Side-chain substitutions in a minibinder against cadherin-related family member 3

The target was a cadherin domain of human cadherin-related family member 3: DRPSYVFDVSERRPARTRVGQVRATDKDLPQSSLLYSISTGGASLQYPNVFWINPKTGELQLVTKVDCETTPIYILRIQATNNEDTSSVTVTVNILEENDEKPIC

The starting design was a minibinder of 86 residues: SILEKFLIEIEKYIKNSKLSKVNKILLKLAIQRLKANIIIVKKEGKESKEEEIAENILWILETYNKQNGGVFDEIIYKLKKILGLA

Predicted structure:
Amino acid sequence: DRPSYVFDVSERRPARTRVGQVRATDKDLPQSSLLYSISTGGASLQYPNVFWINPKTGELQLVTKVDCETTPIYILRIQATNNEDTSSVTVTVNILEENDEKPIC
Amino acid sequence: SILEKFLIEIEKYIKNSKLSKVNKILLKLAIQRLKANIIIVKKEGKESKEEEIAENILWILETYNKQNGGVFDEIIYKLKKILGLA
């Protein structure tokens, strides 16, 4: 229901934890018929083991630990498709340095 | 490699099984993730990460399996055998 999403994730977040919820177009499509995926072209090939989206629910999850100094921002394209229609949305995930007196990235 | 063995098994399973169109798409998404990881592992020489990546693939499949009434039990079992977990 939004053209883009922004989520903030602490670099101390454990693997296999929730990042946030993505929701595709709502009004005239049954949500149970939509399958979510992260686009595998372009930028998605750069970090194939970092994020996963639940195809049925649209819940984005962290698969591995992340590091602000290595990659402070991920930009993902997430697709939701049913029979013949596809919609997509851009999701930005900011990796935040833990607030513990360390310098920012 | 472990990742290549996973890829072979999943592709073979899709070809030989009577999965719904939706379930075949879900396995194909796993294949795409696996192929991308194989490329990165070889390019960056990170073969030590292969087991972790394989375990993450299993976690994804098991998570979806729970939501779909165990439809992927057979392929998950085969992949676990490759890892020595079954």

The site combined strand residues of the target, including R16, L35, S37, W52 and Q61, with loop residues such as P48, P55, K56 and V63 and a short helix containing L45. All structures and effects on binding described here came from computational prediction rather than laboratory measurement.

The binder faced this surface with its second and third helices. On helix 2, L26 touched target P55, while A36, N37 and I40 gathered around target P48. Binder R33 lay against target W52 and formed hydrogen bonds to the backbone of P48 and F51. On helix 3, W59, I60 and T63 also met target W52, with W59 extending to R16 and Q61. Binder Y64 touched target P55, and binder N56 and N68 formed hydrogen bonds to target R16 and K56, respectively. Each variant was compared with the current lead, meaning the best design up to that point.

The first variant combined L26I, N37I and T63I. The predicted outcome was a large gain of affinity. On helix 2, I26 kept target P55 and added L35, while I37 kept target P48 and added N49. On helix 3, I63 rested on target W52 as the threonine had. Elsewhere, binder I60 reached target V63, binder E55 gained a backbone hydrogen bond to target R16, and binder W59 left W52. Replacing polar groups with hydrocarbon beside a proline and a tryptophan plausibly made burial more favorable, although no single substitution could be credited. All three were carried forward in the new lead.

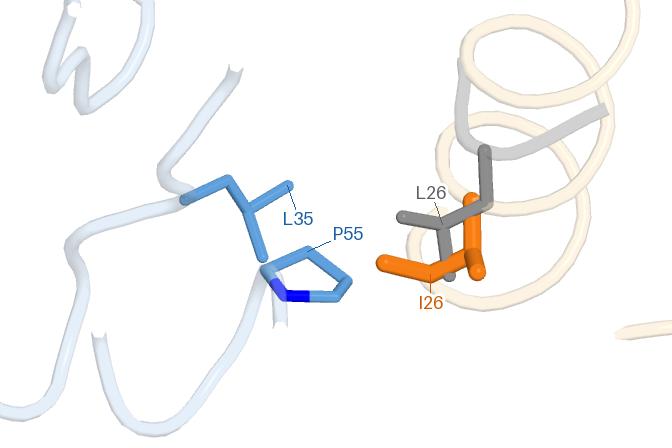
L26I beside target L35 and P55, with the old side chain in gray, the new one in orange and target residues in blue. The close-ups each come from a single predicted structure, whose polar contacts are dashed; the text goes by what most predictions agree on, which may be fewer bonds.

The next variant paired I53Q and I60Y on helix 3 and was predicted to be a much worse binder. Q53 settled against target N49, which the isoleucine had only grazed. Y60 stayed on target W52 but lost V63. New contacts appeared along helix 2, but binder I25 lost target L35 and the bond from binder E55 to target R16 disappeared. The tyrosine may have been too bulky for its place, though the glutamine could also have contributed.

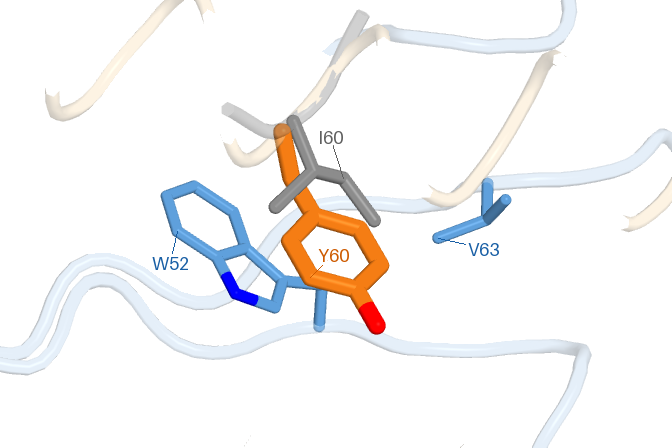
I60Y with target W52 and V63.

A variant with I26E, L29F and R33Y on helix 2 was built from the current lead and was computed to be far weaker. No reliable arrangement of the complex emerged, so only the former contacts could be interpreted. I26 had covered target L35 and P55, a nonpolar patch ill suited to a carboxylate, and L29 had touched target S37. R33 had bonded to the target backbone in a way that tyrosine could hardly reproduce. Any of the three substitutions might have been responsible.

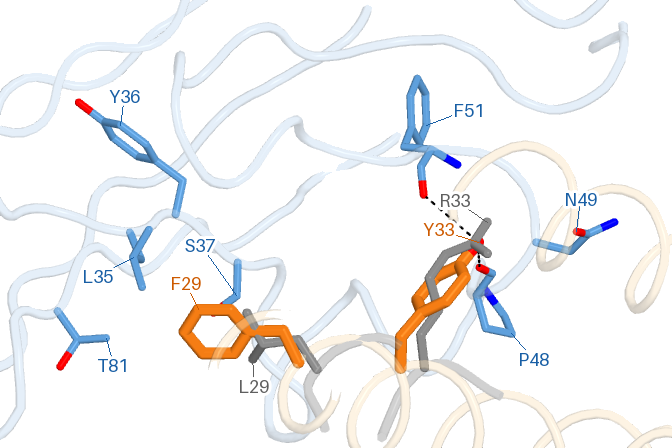
R33Y and L29F among target residues including L35, S37, P48, N49 and F51.

For R33L with W59E, the predicted outcome was a large loss of affinity. The binder could not be placed with confidence. Leucine lacked the donors with which R33 had engaged the backbone of target P48 and F51, and glutamate lacked the broad ring that W59 had laid over target R16, Q61 and V63. Any attraction between the new acid and R16 apparently failed to compensate.

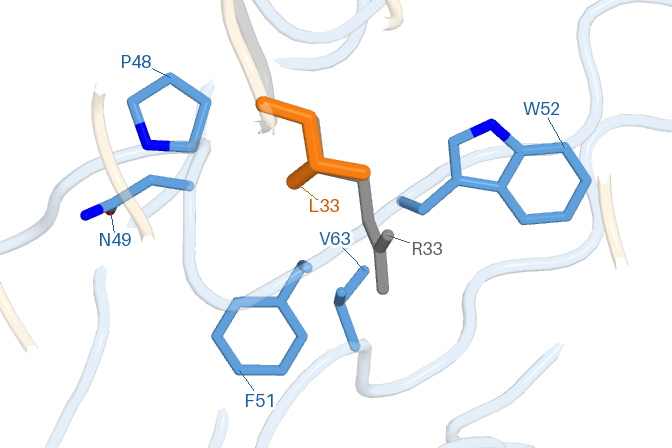
R33L near target P48, N49, F51 and W52, with the old binder superimposed on the new pose.

Introducing N56Y and I60W on helix 3 gave what was expected to be a far worse binder. Its position on the target was uncertain. In the current lead, N56 bonded to target R16 and shared target V63 with binder I60, which also touched target W52. Two large rings one helical turn apart may have overfilled this region.

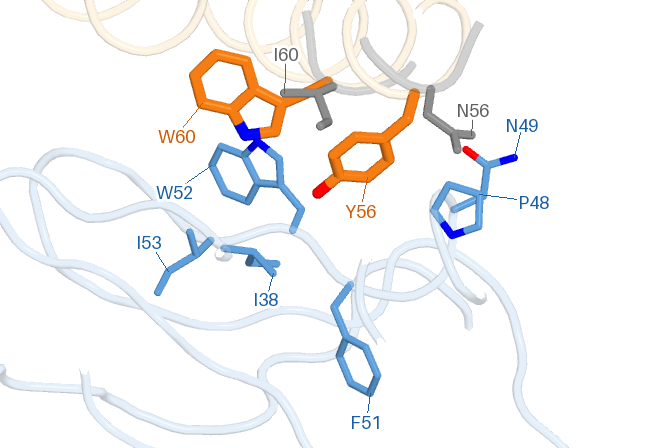
N56Y and I60W near target residues including P48, F51 and W52, with the old binder superimposed on the new pose.

Another variant added W59E, I63L and N68D to the current lead, and it was predicted to be much the weaker of the two. It yielded no trustworthy model of the complex. The substitutions removed the ring over target R16, Q61 and V63, reshaped the side chain on target W52, and put a charge on the loop residue that bonded to target K56. Placing acids opposite basic residues was therefore not sufficient in this combination.

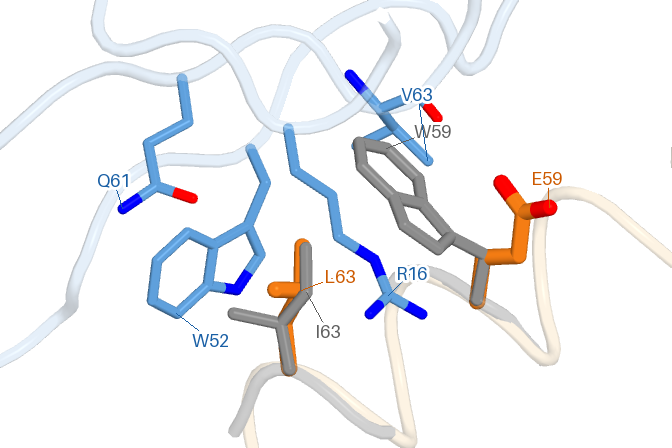
W59E and I63L with target R16, W52, Q61 and V63, the old binder being overlaid on the new pose.

For the single substitution I25Q on helix 2, the prediction was essentially no change in affinity. Glutamine lay against target L35 just as isoleucine had, perhaps through its methylene groups, which suggested that this contact did not require a wholly nonpolar residue. The substitution was not retained.

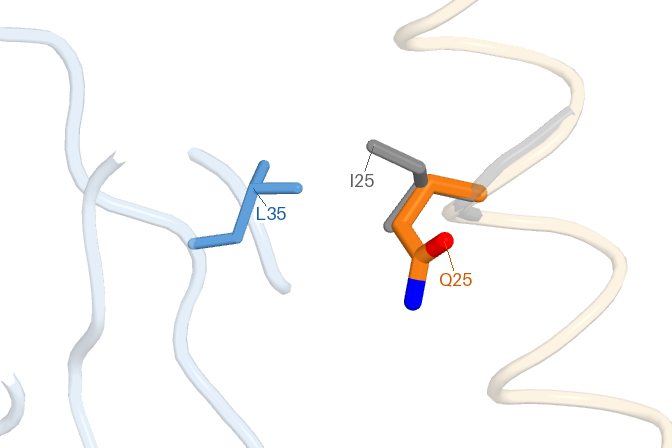
I25Q beside target L35.

I53L, on helix 3, was modelled as a slightly worse binder. Leucine made fuller contact with target N49, and binder N68 leaned against target K56, but binder I60 lost target V63. The altered branching may have traded a useful nonpolar contact for less valuable ones. The current lead kept I53.

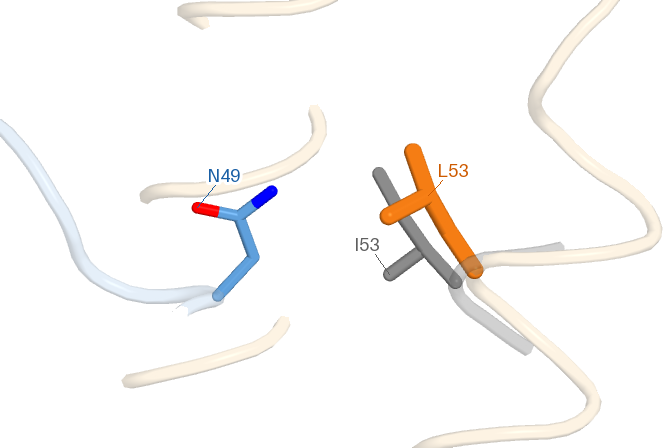
I53L beside target N49.

The I26Y variant, built from the same lead, was predicted to bind more weakly. Tyrosine still touched target L35 and P55, and some contacts formed elsewhere, including a hydrogen bond from binder Y64 to target W52. However, binder W59 and I60 both lost target V63, and binder E55 lost its bond to target R16. The larger ring on helix 2 may have shifted the binder enough to loosen helix 3.

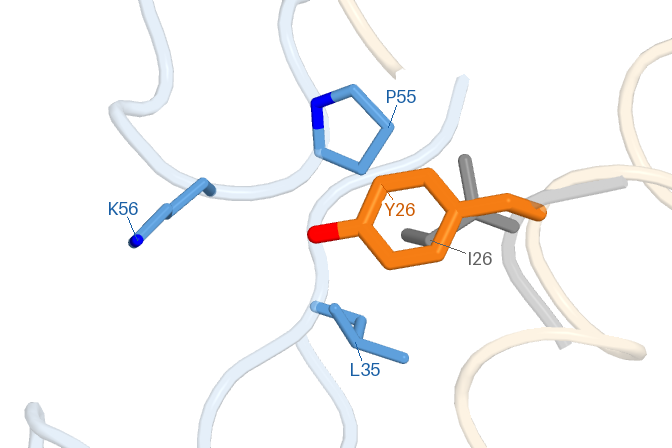
I26Y with target L35, P55 and K56.

W59Y was then combined with N68F, and the computed outcome was a large loss of affinity. No dependable binding geometry was found. Tyrosine offered a smaller ring than tryptophan to target R16, Q61 and V63, while phenylalanine could not replace the asparagine's hydrogen bond to target K56. The two effects could not be separated.

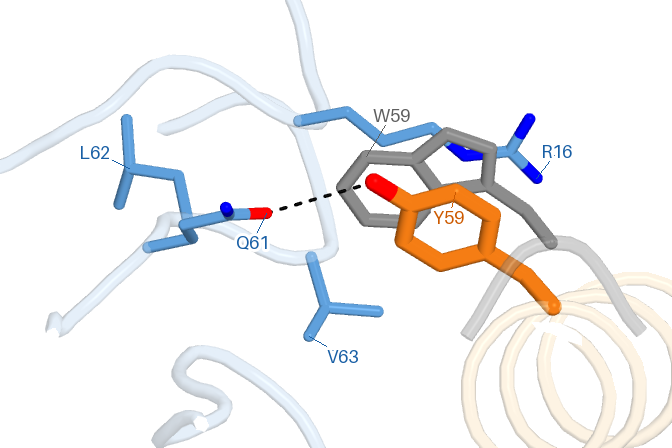
W59Y with target R16, Q61, L62 and V63.

Q32N together with Y64W gave a worse binder in the prediction. Neither amide at position 32 of helix 2 made a consistent contact. On helix 3, Y64 had rested on target P55 and K56, whereas W64 covered W52, N54 and P55. Binder A30 and R33 gained contacts, but binder I63 lost target W52. One possible reading was that the new indole displaced a neighbor that had already fitted well.

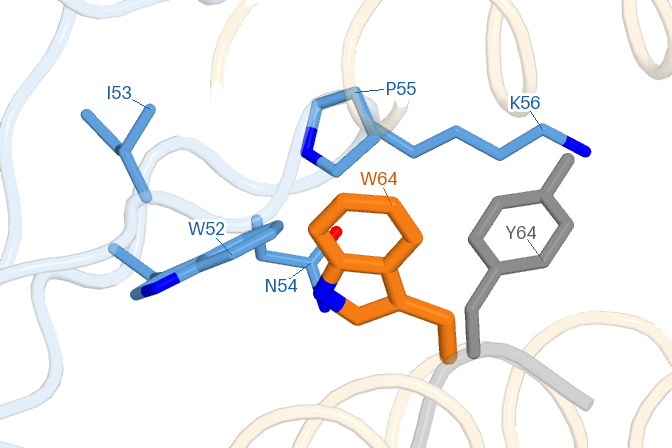
Y64W with target W52, I53, N54, P55 and K56.

A variant carrying A36M, I40F and I60W was made from the current lead and was expected to bind far more weakly. M36 left target P48 for T40 and L45, F40 remained on P48, and W60 kept target W52 but lost V63. Despite gains such as a hydrogen bond from binder N56 to the backbone of V63, binder I25, L29 and W59 lost target L35, S37 and V63, respectively. Enlarging three side chains at once may have kept the helices from seating evenly.

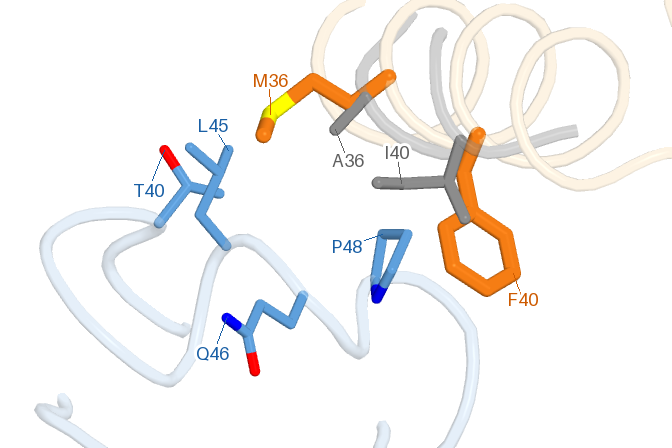
A36M and I40F with target T40, L45, Q46 and P48.

For I40V on helix 2, the predicted outcome was a gain of affinity. Valine touched target P48 as isoleucine had, and nothing else changed, so the contacts did not explain the result. A shorter branched side chain may simply have fitted the proline more comfortably. This variant became the current lead.

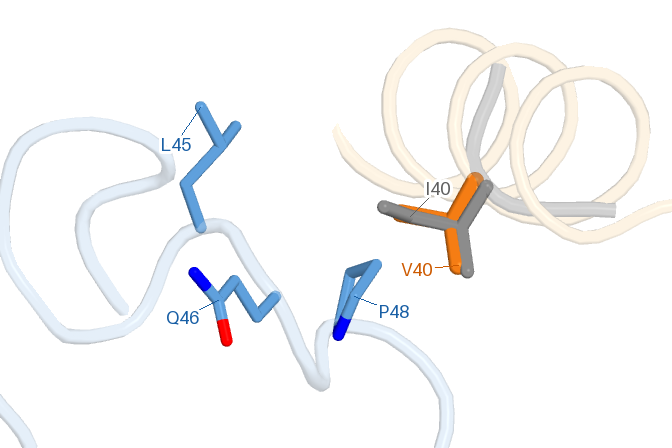
I40V with target L45, Q46 and P48.

The charge reversal E44K, also on helix 2, was computed to give a worse binder. Neither residue held a steady contact with the target. Farther along the helix, L29 gained target P55 and R33 bonded to the backbone of target N49, but I26 lost target L35 and P55, and R33 moved off target W52. The effect was presumably indirect, and E44 was kept.

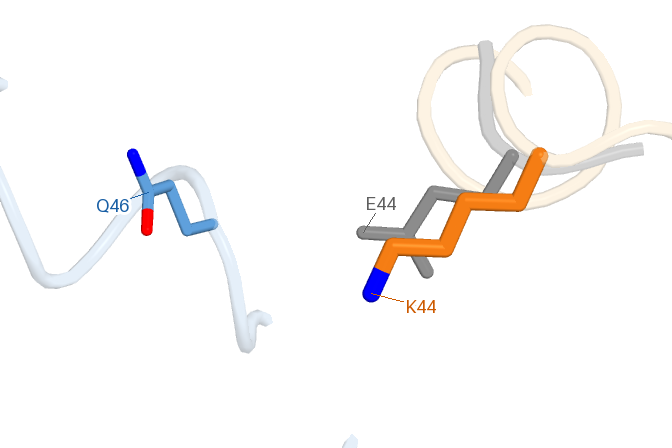
E44K with target Q46.

The variant with Q32T and W59Y, built from the current lead, was predicted to be the weaker binder by a wide margin. Position 32 only brushed target T40 before and after. Y59 retained target R16 but no longer reached Q61 or V63. Helix 2 also rearranged, with R33 exchanging target W52 for I38 and P48, A36 losing target P48, and I37 losing target N49. Reduced coverage at position 59 seemed the likelier cause, although W59Y was never tested alone.

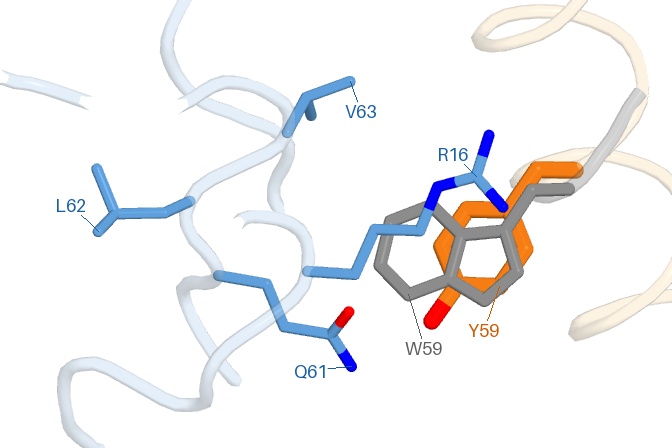
W59Y shown against target R16, Q61, L62 and V63.

L29F and A36R were introduced together on helix 2, and the predicted outcome was a gain of affinity. Where leucine had touched only target S37, F29 spanned L35, S37 and P55. R36 preserved the alanine's contact with target P48, lay along L45 and formed a hydrogen bond to its backbone. Binder R33 also gained a bond to the backbone of target N49. The ring plausibly filled out a largely nonpolar patch while the arginine reached an available carbonyl, but their shares were not isolated. Both were kept, and the result suggested that L29F had earlier suffered from being combined with I26E and R33Y.

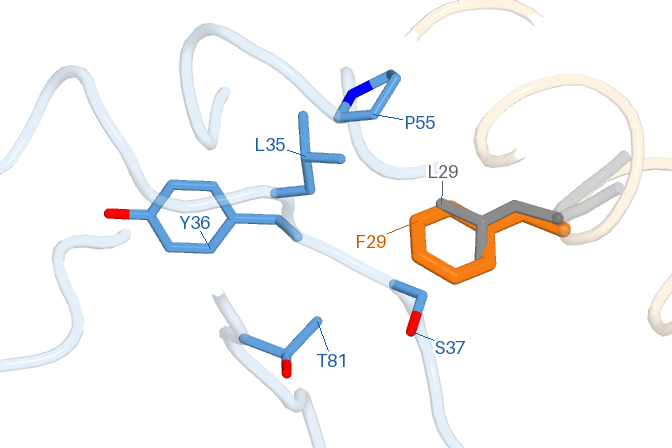
L29F with target L35, Y36, S37, P55 and T81.

This last variant was the best overall and was predicted to bind far better than the starting design. It carried L26I, L29F, A36R, N37I, I40V and T63I, and its interface was modelled with confidence.

Its sequence was: SILEKFLIEIEKYIKNSKLSKVNKIILKFAIQRLKRIIIVVKKEGKESKEEEIAENILWILEIYNKQNGGVFDEIIYKLKKILGLA

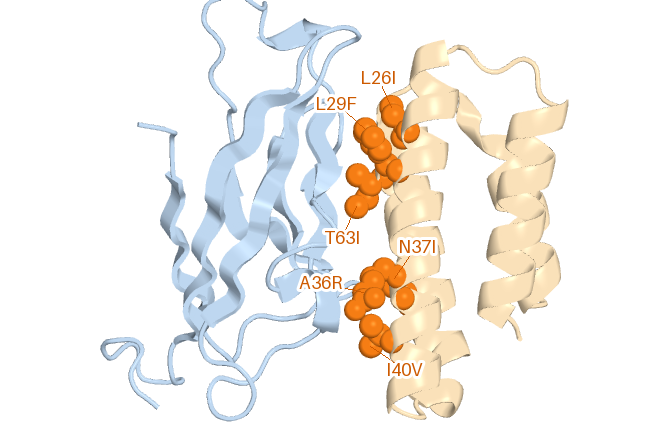
The final complex, with the target in pale blue, the binder in pale orange and side chains that differ from the start as orange spheres.

Taken together, the predictions favored closely fitted nonpolar side chains accompanied by hydrogen bonds to the target backbone. On binder helix 2, this meant I26 and F29 over the patch formed by target L35, S37 and P55, and the compact, branched I37 and V40 at target P48. Arginines at binder positions 33 and 36 supplied the bonds to the backbone of target L45, P48, N49 and F51. On helix 3, the favored pattern was W59 across target R16, Q61 and V63, isoleucines at 60 and 63 on target W52, and Y64 at target P55 and K56. The binder amides N56, Q67 and N68 bonded to target R16, N54 and K56, respectively.

The predictions disfavored tyrosine at binder position 26, lysine at 44 and, slightly, leucine at 53, while position 25 tolerated glutamine. Every variant that replaced R33, W59 or N68, or put an aromatic ring at 60, was predicted to be far worse, although each also carried other substitutions. Added bulk was favored where it extended the interface with existing contacts intact, and disfavored where it came with lost packing on target W52 or V63.